The starting design is a 74-residue minibinder with three helices, set against a Metanogen output domain-containing protein from Lachnospiraceae. Every structure and binding outcome here is computed rather than measured.

Target: MDEMGNWLEDLLGEISSNENQEICQGLLKKCGGHCAERNALPGMEGLKEELAGVERMEEIARIISRHTGAECVPEEDGFLLTYNRGKGCDCSIVRAGYVHSPVFCNCTLGFHQKIWSTIFERPVRVELVETFLRGGNCCSQKVFIK

Starting design: MSTSKKSSGSSFSFFFSAFFGGGDDPEQVLKQALEMAQDLLQLLLAVLAKQDEDEAKRFEERYYDRFQRLAAAL

The binder's helix 2 runs through the middle of the interface, with Met36 and Leu40 against a hydrophobic surface that includes target Leu8, Leu11, Leu28 and Phe104. Helix 3 covers target Trp7 and forms salt bridges to neighboring Asp10 and Glu14. Phenylalanines in and just after helix 1 reach target Ala40, Tyr83 and Phe111. This design is the first incumbent, the best so far, on which mutations are made.

Round 1 introduces K5P/F19M/L30R, and predicted affinity is conserved. Binder residue 19 moves from target Asn39 and Ala40 to Cys91 and Phe111. Arg30 trades the leucine's contacts with target Met4 and Tyr98 for a salt bridge to Asp2, while position 5 stays unengaged. The incumbent stands.

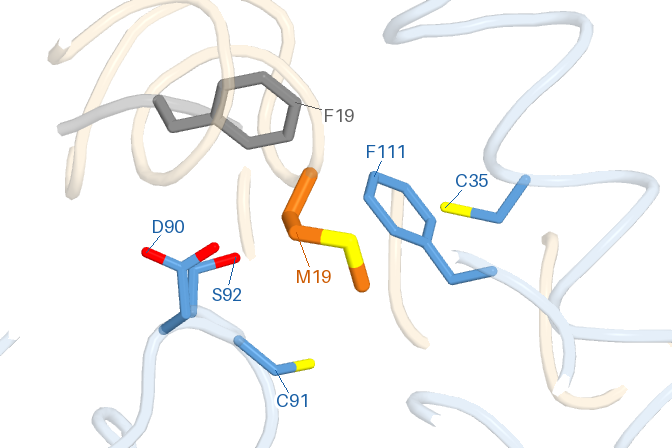
F19M near target Cys91 and Phe111, with the old binder laid onto the new pose, the old side chain gray, the new one orange and target residues blue. Each close-up shows one of several predicted models, with close polar atoms joined by dashes; only those that persist from model to model count as bonds in the text.

In round 2, the computed outcome of F19M/Y63H is a gain in binding. Tyr63 in helix 3 lies across target Trp7, Asp10, Leu11 and Glu14, with hydrogen bonds involving backbone atoms. The smaller His63 stays against Trp7 and Leu11 and hydrogen bonds to Trp7 and Glu14. Met19 keeps target Ala40 but leaves Asn39. Since F19M also appears in the previous, neutral set, histidine is the likelier contributor, though it is not isolated. Both mutations are carried forward.

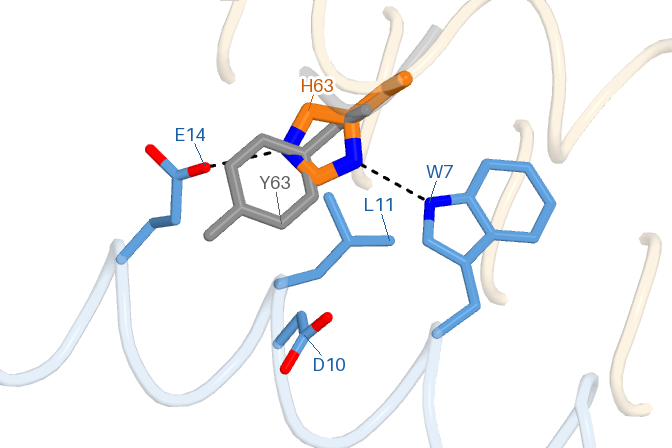
Y63H among target Trp7, Asp10, Leu11 and Glu14.

Round 3's F20L/L43I variant is predicted to perform worse than the incumbent and is dropped. The binder's loop residue Phe20 rests against target Cys35 and Cys91, whereas leucine only grazes Ser92. In helix 2, Ile43 keeps target Leu27 and Cys31 but loses Lys30, and nearby binder Asp39 lets go of target His34. Either the missing ring or a beta-branched residue in the helix could be responsible.

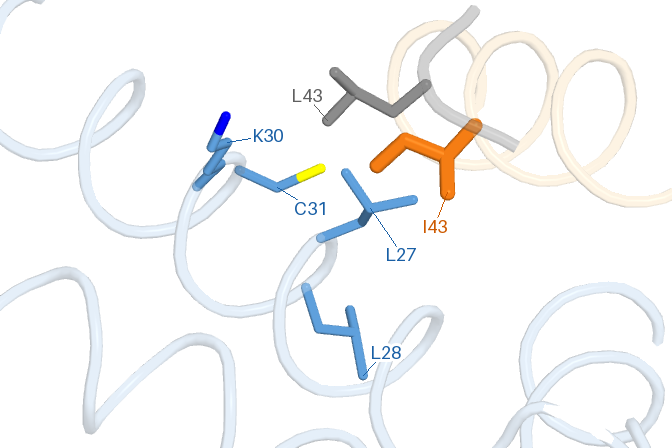
L43I beside target Leu27, Leu28, Lys30 and Cys31.

For M19Y/D24S/L43F in round 4, we'd expect binding on par with the incumbent's. Phe43 retains the leucine's partners and adds target His34. Ser24 gives up the loop's salt bridge to target Arg95, and Tyr19 only skims Ala40, which methionine contacts more fully. Small gains and losses may cancel, and none of the mutations is kept.

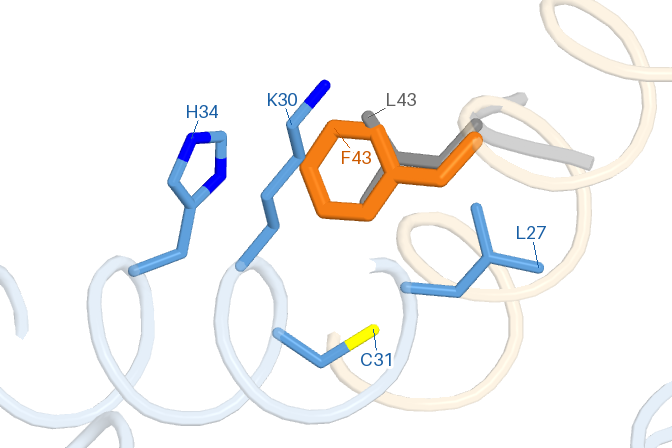
L43F with target Leu27, Lys30, Cys31 and His34.

Introduced in round 5, Q32I/R66S compromises predicted affinity. Ile32 in helix 2 replaces a hydrogen bond to target Ser92 with packing against Asn39 and Ile93. Ser66 in helix 3 still meets target Trp7 but cannot reproduce the arginine's salt bridge to Asp10. The pose also shifts, suggesting that one or both polar links help position the binder. The pair is discarded.

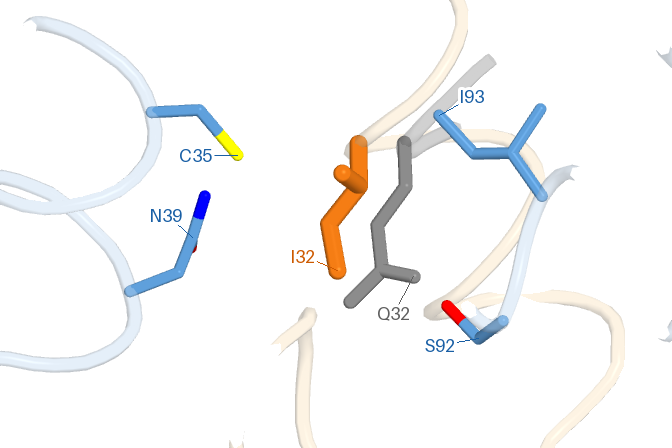
Q32I near target Asn39, Ser92 and Ile93.

Round 6 tries S4G/F16M, and the modelled outcome is no real change in binding. Binder position 4 has no lasting contact in either form. In helix 1, Phe16 lies against target Thr68, Tyr83 and His112, while Met16 turns to Asp90, with a backbone hydrogen bond. The ring appears dispensable, but the incumbent remains.

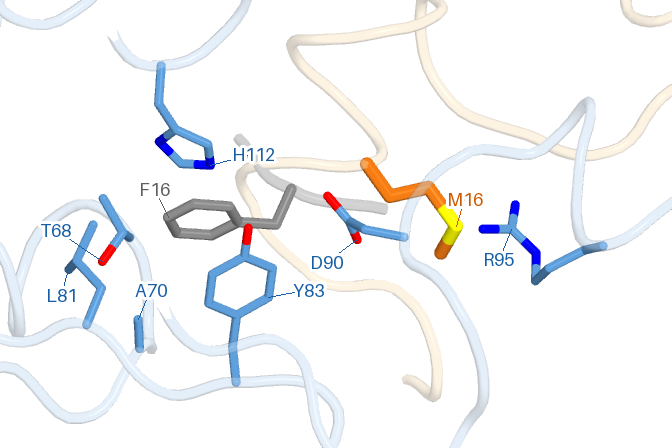
F16M amid target Thr68, Tyr83, Asp90 and His112.

The S2N/A37M variant of round 7 performs worse than the incumbent in the prediction. Binder position 2 stays off the interface. Ala37 in helix 2 sits against target Trp7 and Leu8, and methionine extends to Leu11, but binder His63 loses both its hydrogen bond and its packing with Trp7. The added bulk plausibly crowds this spot. Neither mutation is retained.

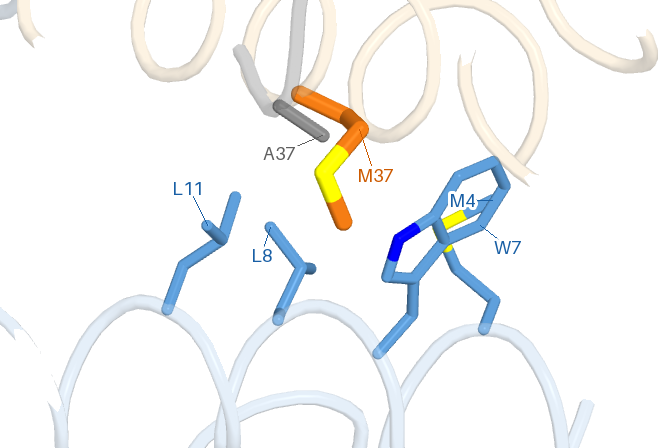
A37M beside target Met4, Trp7, Leu8 and Leu11.

With F15K/F59W in round 8, binding is expected to match the incumbent's. Lys15 loses the phenylalanine's contact with target Met44 and only brushes Thr68 and Gly69. Trp59 in helix 3 covers target Leu11 and Glu14 just as Phe59 does, so the larger ring finds no new partner. Binder His63 loses its hydrogen bond to target Glu14, while Gln51 gains one to target Asn18. The incumbent stays.

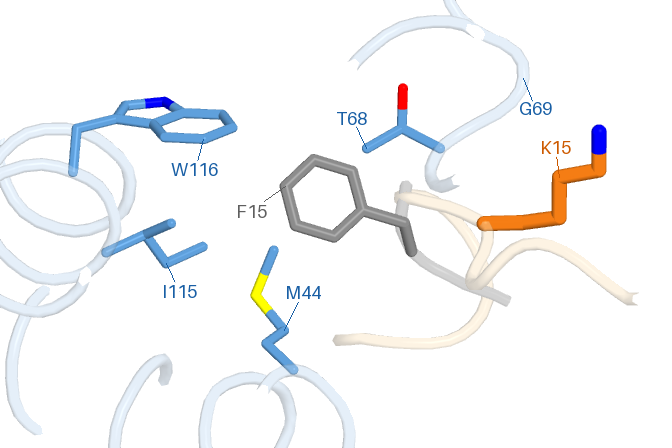
F15K near target Met44, Thr68 and Gly69.

Round 9 introduces S17N/A37M, giving a lower predicted affinity, and the pair is set aside. Asn17 in helix 1 loses the serine's backbone hydrogen bond to target Asp90. Met37 again touches more than alanine does, adding target Met4 and Leu11, yet binder Leu70 leaves Met4 and Gln32 releases target Ser92. The recurring loss with different companion mutations points toward methionine being too large here.

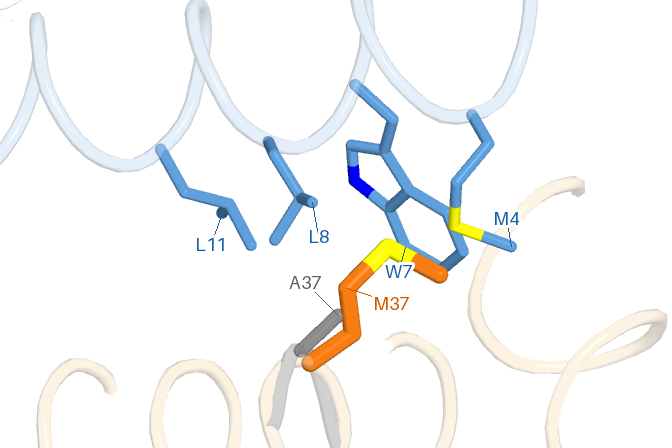
A37M surrounded by target Met4, Trp7, Leu8 and Leu11.

In round 10, G23A/E35D produces no real change in computed binding. The shorter Asp35 in helix 2 scarcely reaches target Arg38, with which glutamate forms a salt bridge. Ala23 in the loop loses only glancing contacts with target Ser92 and Arg95. The bridge seems to contribute little, and the incumbent is unchanged.

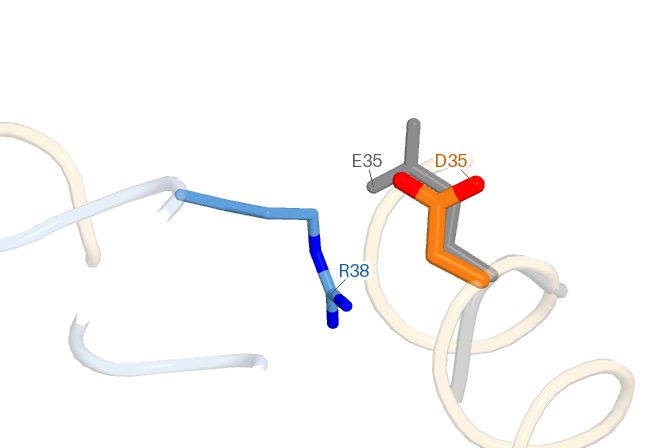
E35D next to target Arg38.

Round 11's F16N/D39G/L43Y variant is predicted to perform on par with the incumbent. Asn16 gives up the ring's contacts with target Thr68, Tyr83 and His112, and Gly39 gives up the aspartate's with target Cys31 and His34. Tyr43 keeps the leucine's partners and hydrogen bonds to His34, perhaps standing in for binder Asp39. The set is not adopted.

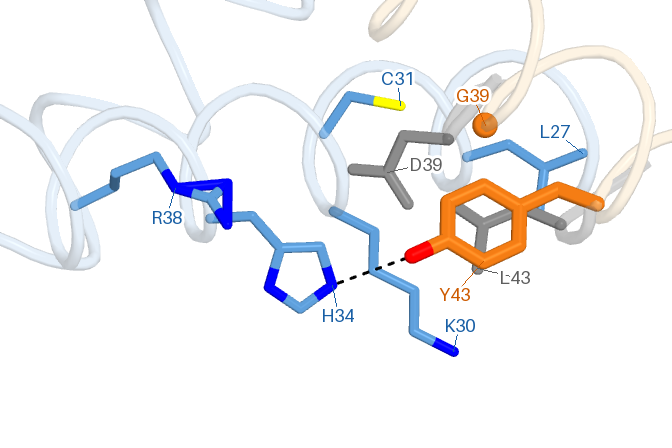
L43Y and D39G with target Leu27, Lys30, Cys31 and His34.

For L30R/L40M in round 12, we'd expect stronger binding than the incumbent's. In the middle of helix 2, Leu40 touches target Leu28 and Cys31, while Met40 reaches among Leu8, Leu11, Leu12, Ile15 and Phe104. Arg30 lies against target Tyr98, where the leucine meets Met4. A flexible, unbranched side chain at 40 may fill this hydrophobic hollow better. L30R's earlier appearance in a neutral set fits that reading without proving it. Both mutations join the incumbent.

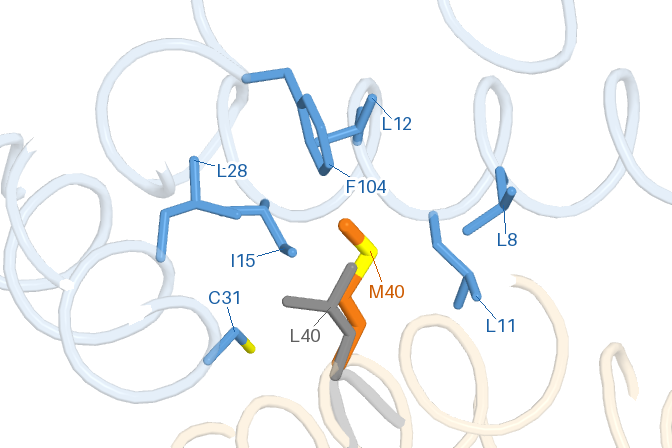
L40M among target Leu8, Leu11, Leu12, Ile15 and Phe104.

Introduced in round 13, S11P/F16R/A37G improves predicted affinity. Pro11 gives a previously unengaged loop position a contact with target Gly69. Arg16 abandons target Asp90, Phe111 and His112 and sits near the like-charged Arg95, which does not explain a gain. Gly37 touches target Trp7 and Leu8 more lightly than alanine, while binder Ala33, Leu34 and Met40 pick up target Ile93, Trp7 and Leu28, respectively. Removing the methyl group may let helix 2 settle closer, but the effects cannot be separated. All three are carried forward.

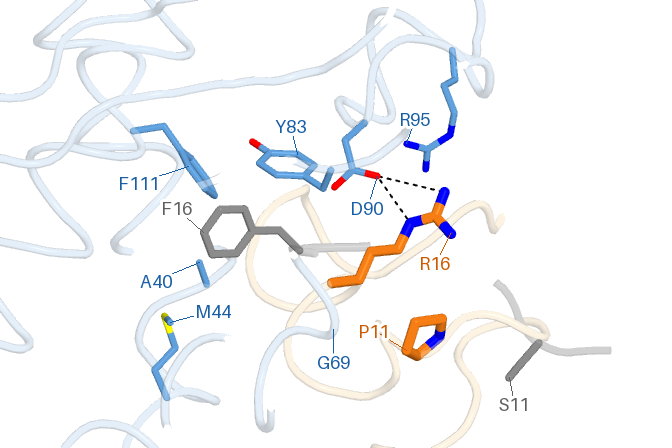
F16R and S11P with target Gly69, Asp90, Arg95 and Phe111.

Round 14 tests L44R/V47W/H63Y, and the predicted outcome is a loss of binding. In helix 2, Arg44 keeps target Ile15 and Leu27 and forms salt bridges to Glu14 and Glu19. Trp47 keeps target Ile23 and adds a hydrogen bond to Glu19, while binder Gln51 loses its bond to target Asn18. Tyr63 still bonds to Glu14, but its bond to target Trp7 now involves the backbone. These contacts do not readily explain the loss, though it agrees with round 2 in suggesting a preference for histidine. The incumbent holds.

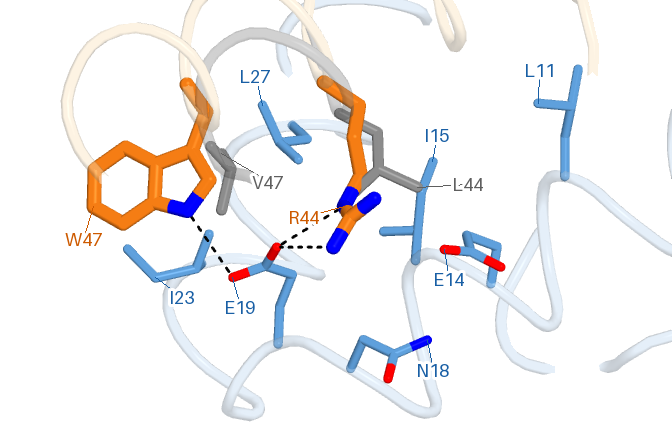
L44R and V47W near target Glu14, Ile15, Glu19, Ile23 and Leu27.

In round 15, the D24F/F67Y variant is modelled as level with the incumbent and is not kept. Tyr67 in helix 3 leans on target Trp7 as phenylalanine does, with no new partner for its hydroxyl. Phe24 loses the salt bridge to target Arg95, which, as in round 4, seems expendable.

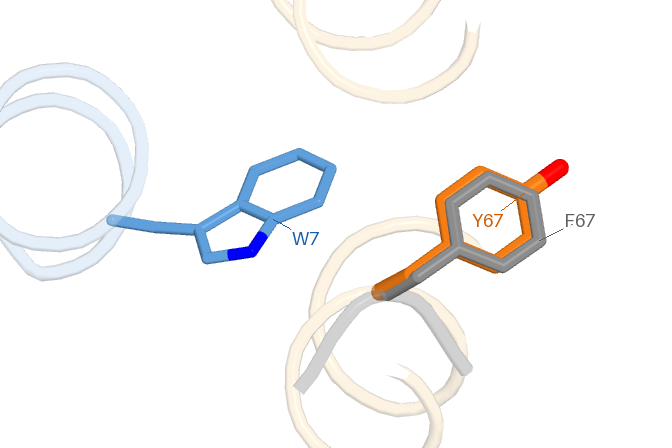
F67Y beside target Trp7.

For M19K/L48Q in round 16, we'd expect far weaker binding than the incumbent's. Met19 rests on target Phe111, whereas lysine finds no stable partner. Binder position 48 merely shifts a faint contact from target Asn18 to Glu14. Helix 3 also loosens, with Phe59 leaving target Leu11 and His63 losing its bond to Glu14. A charge facing a hydrophobic patch is a plausible cause, although L48Q may contribute by disturbing the binder's own packing. Both are rejected.

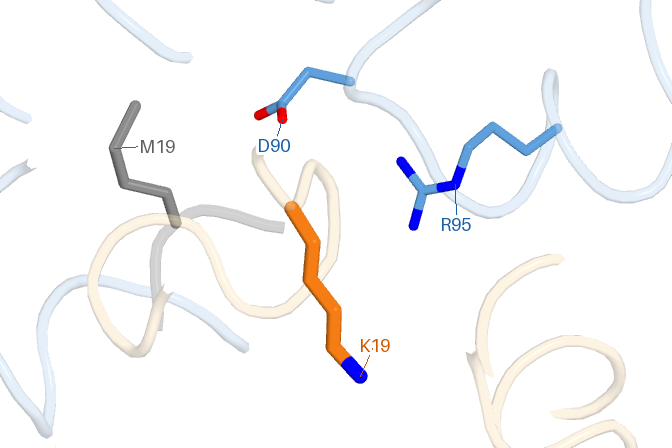
M19K near target Asp90 and Arg95, with the old binder laid onto the new pose.

Round 17 introduces F14Y/V29I, and computed affinity is conserved. Phe14 in helix 1 only grazes target Met44, while tyrosine lies against His67 and Thr68 and hydrogen bonds to the His67 backbone. Ile29 meets target Ser92 just as valine does. The added contacts bring no evident benefit, and the incumbent stays.

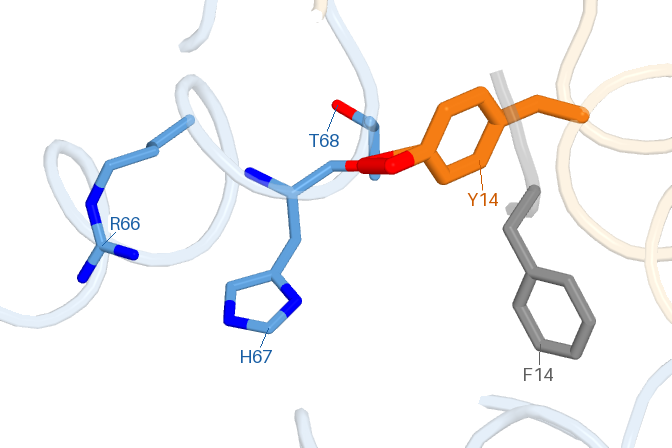
F14Y beside target Arg66, His67 and Thr68, with the old binder laid onto the new pose.

The best design overall is the one from round 13, carrying S11P/F16R/F19M/L30R/A37G/L40M/Y63H. It is predicted to bind far better than the start, and its interface is modelled with confidence.

Final design: MSTSKKSSGSPFSFFRSAMFGGGDDPEQVRKQALEMGQDMLQLLLAVLAKQDEDEAKRFEERHYDRFQRLAAAL

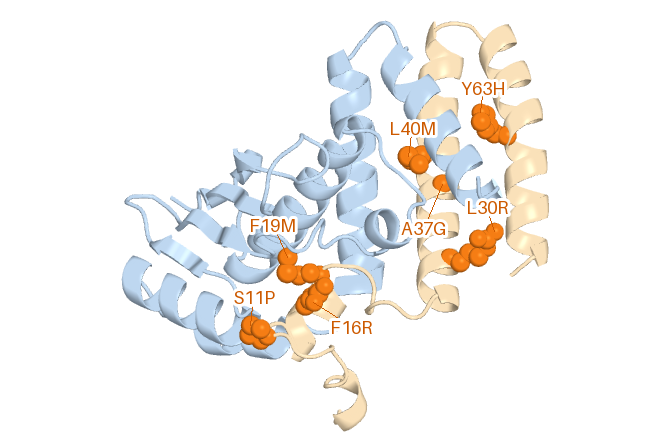
The final complex, with the target pale blue, the binder pale orange and side chains that differ from the start as orange spheres.

The predictions favor a binder whose helix 2 fits closely against the target's hydrophobic surface, although each preference is inferred from mutations made together. Binder Met36 and Met40 supply flexible nonpolar side chains, the first against target Cys31, Ile93 and Phe104, the second against Leu11, Leu12, Ile15 and Leu28. Between them, position 37 is best kept as small as glycine or alanine. On helix 3, the favored arrangement has His63 bonded to target Trp7 and Glu14, Phe67 and Leu70 covering Trp7, and Arg66 paired with target Asp10. Binder position 19 suits an uncharged, largely hydrophobic residue such as methionine facing target Phe111.

Binder positions 15 and 16 tolerate varied chemistry, 43 accepts aromatic rings, and the salt bridges from 24 and 35 appear optional. The predictions argue against bulk at 37 and, most strongly, against lysine at 19 together with glutamine at 48. They also disfavor shrinking Phe20 alongside isoleucine at 43, removing the polar side chains at 32 and 66 together, and enlarging 44 and 47 while restoring Tyr63, even though that adds contacts.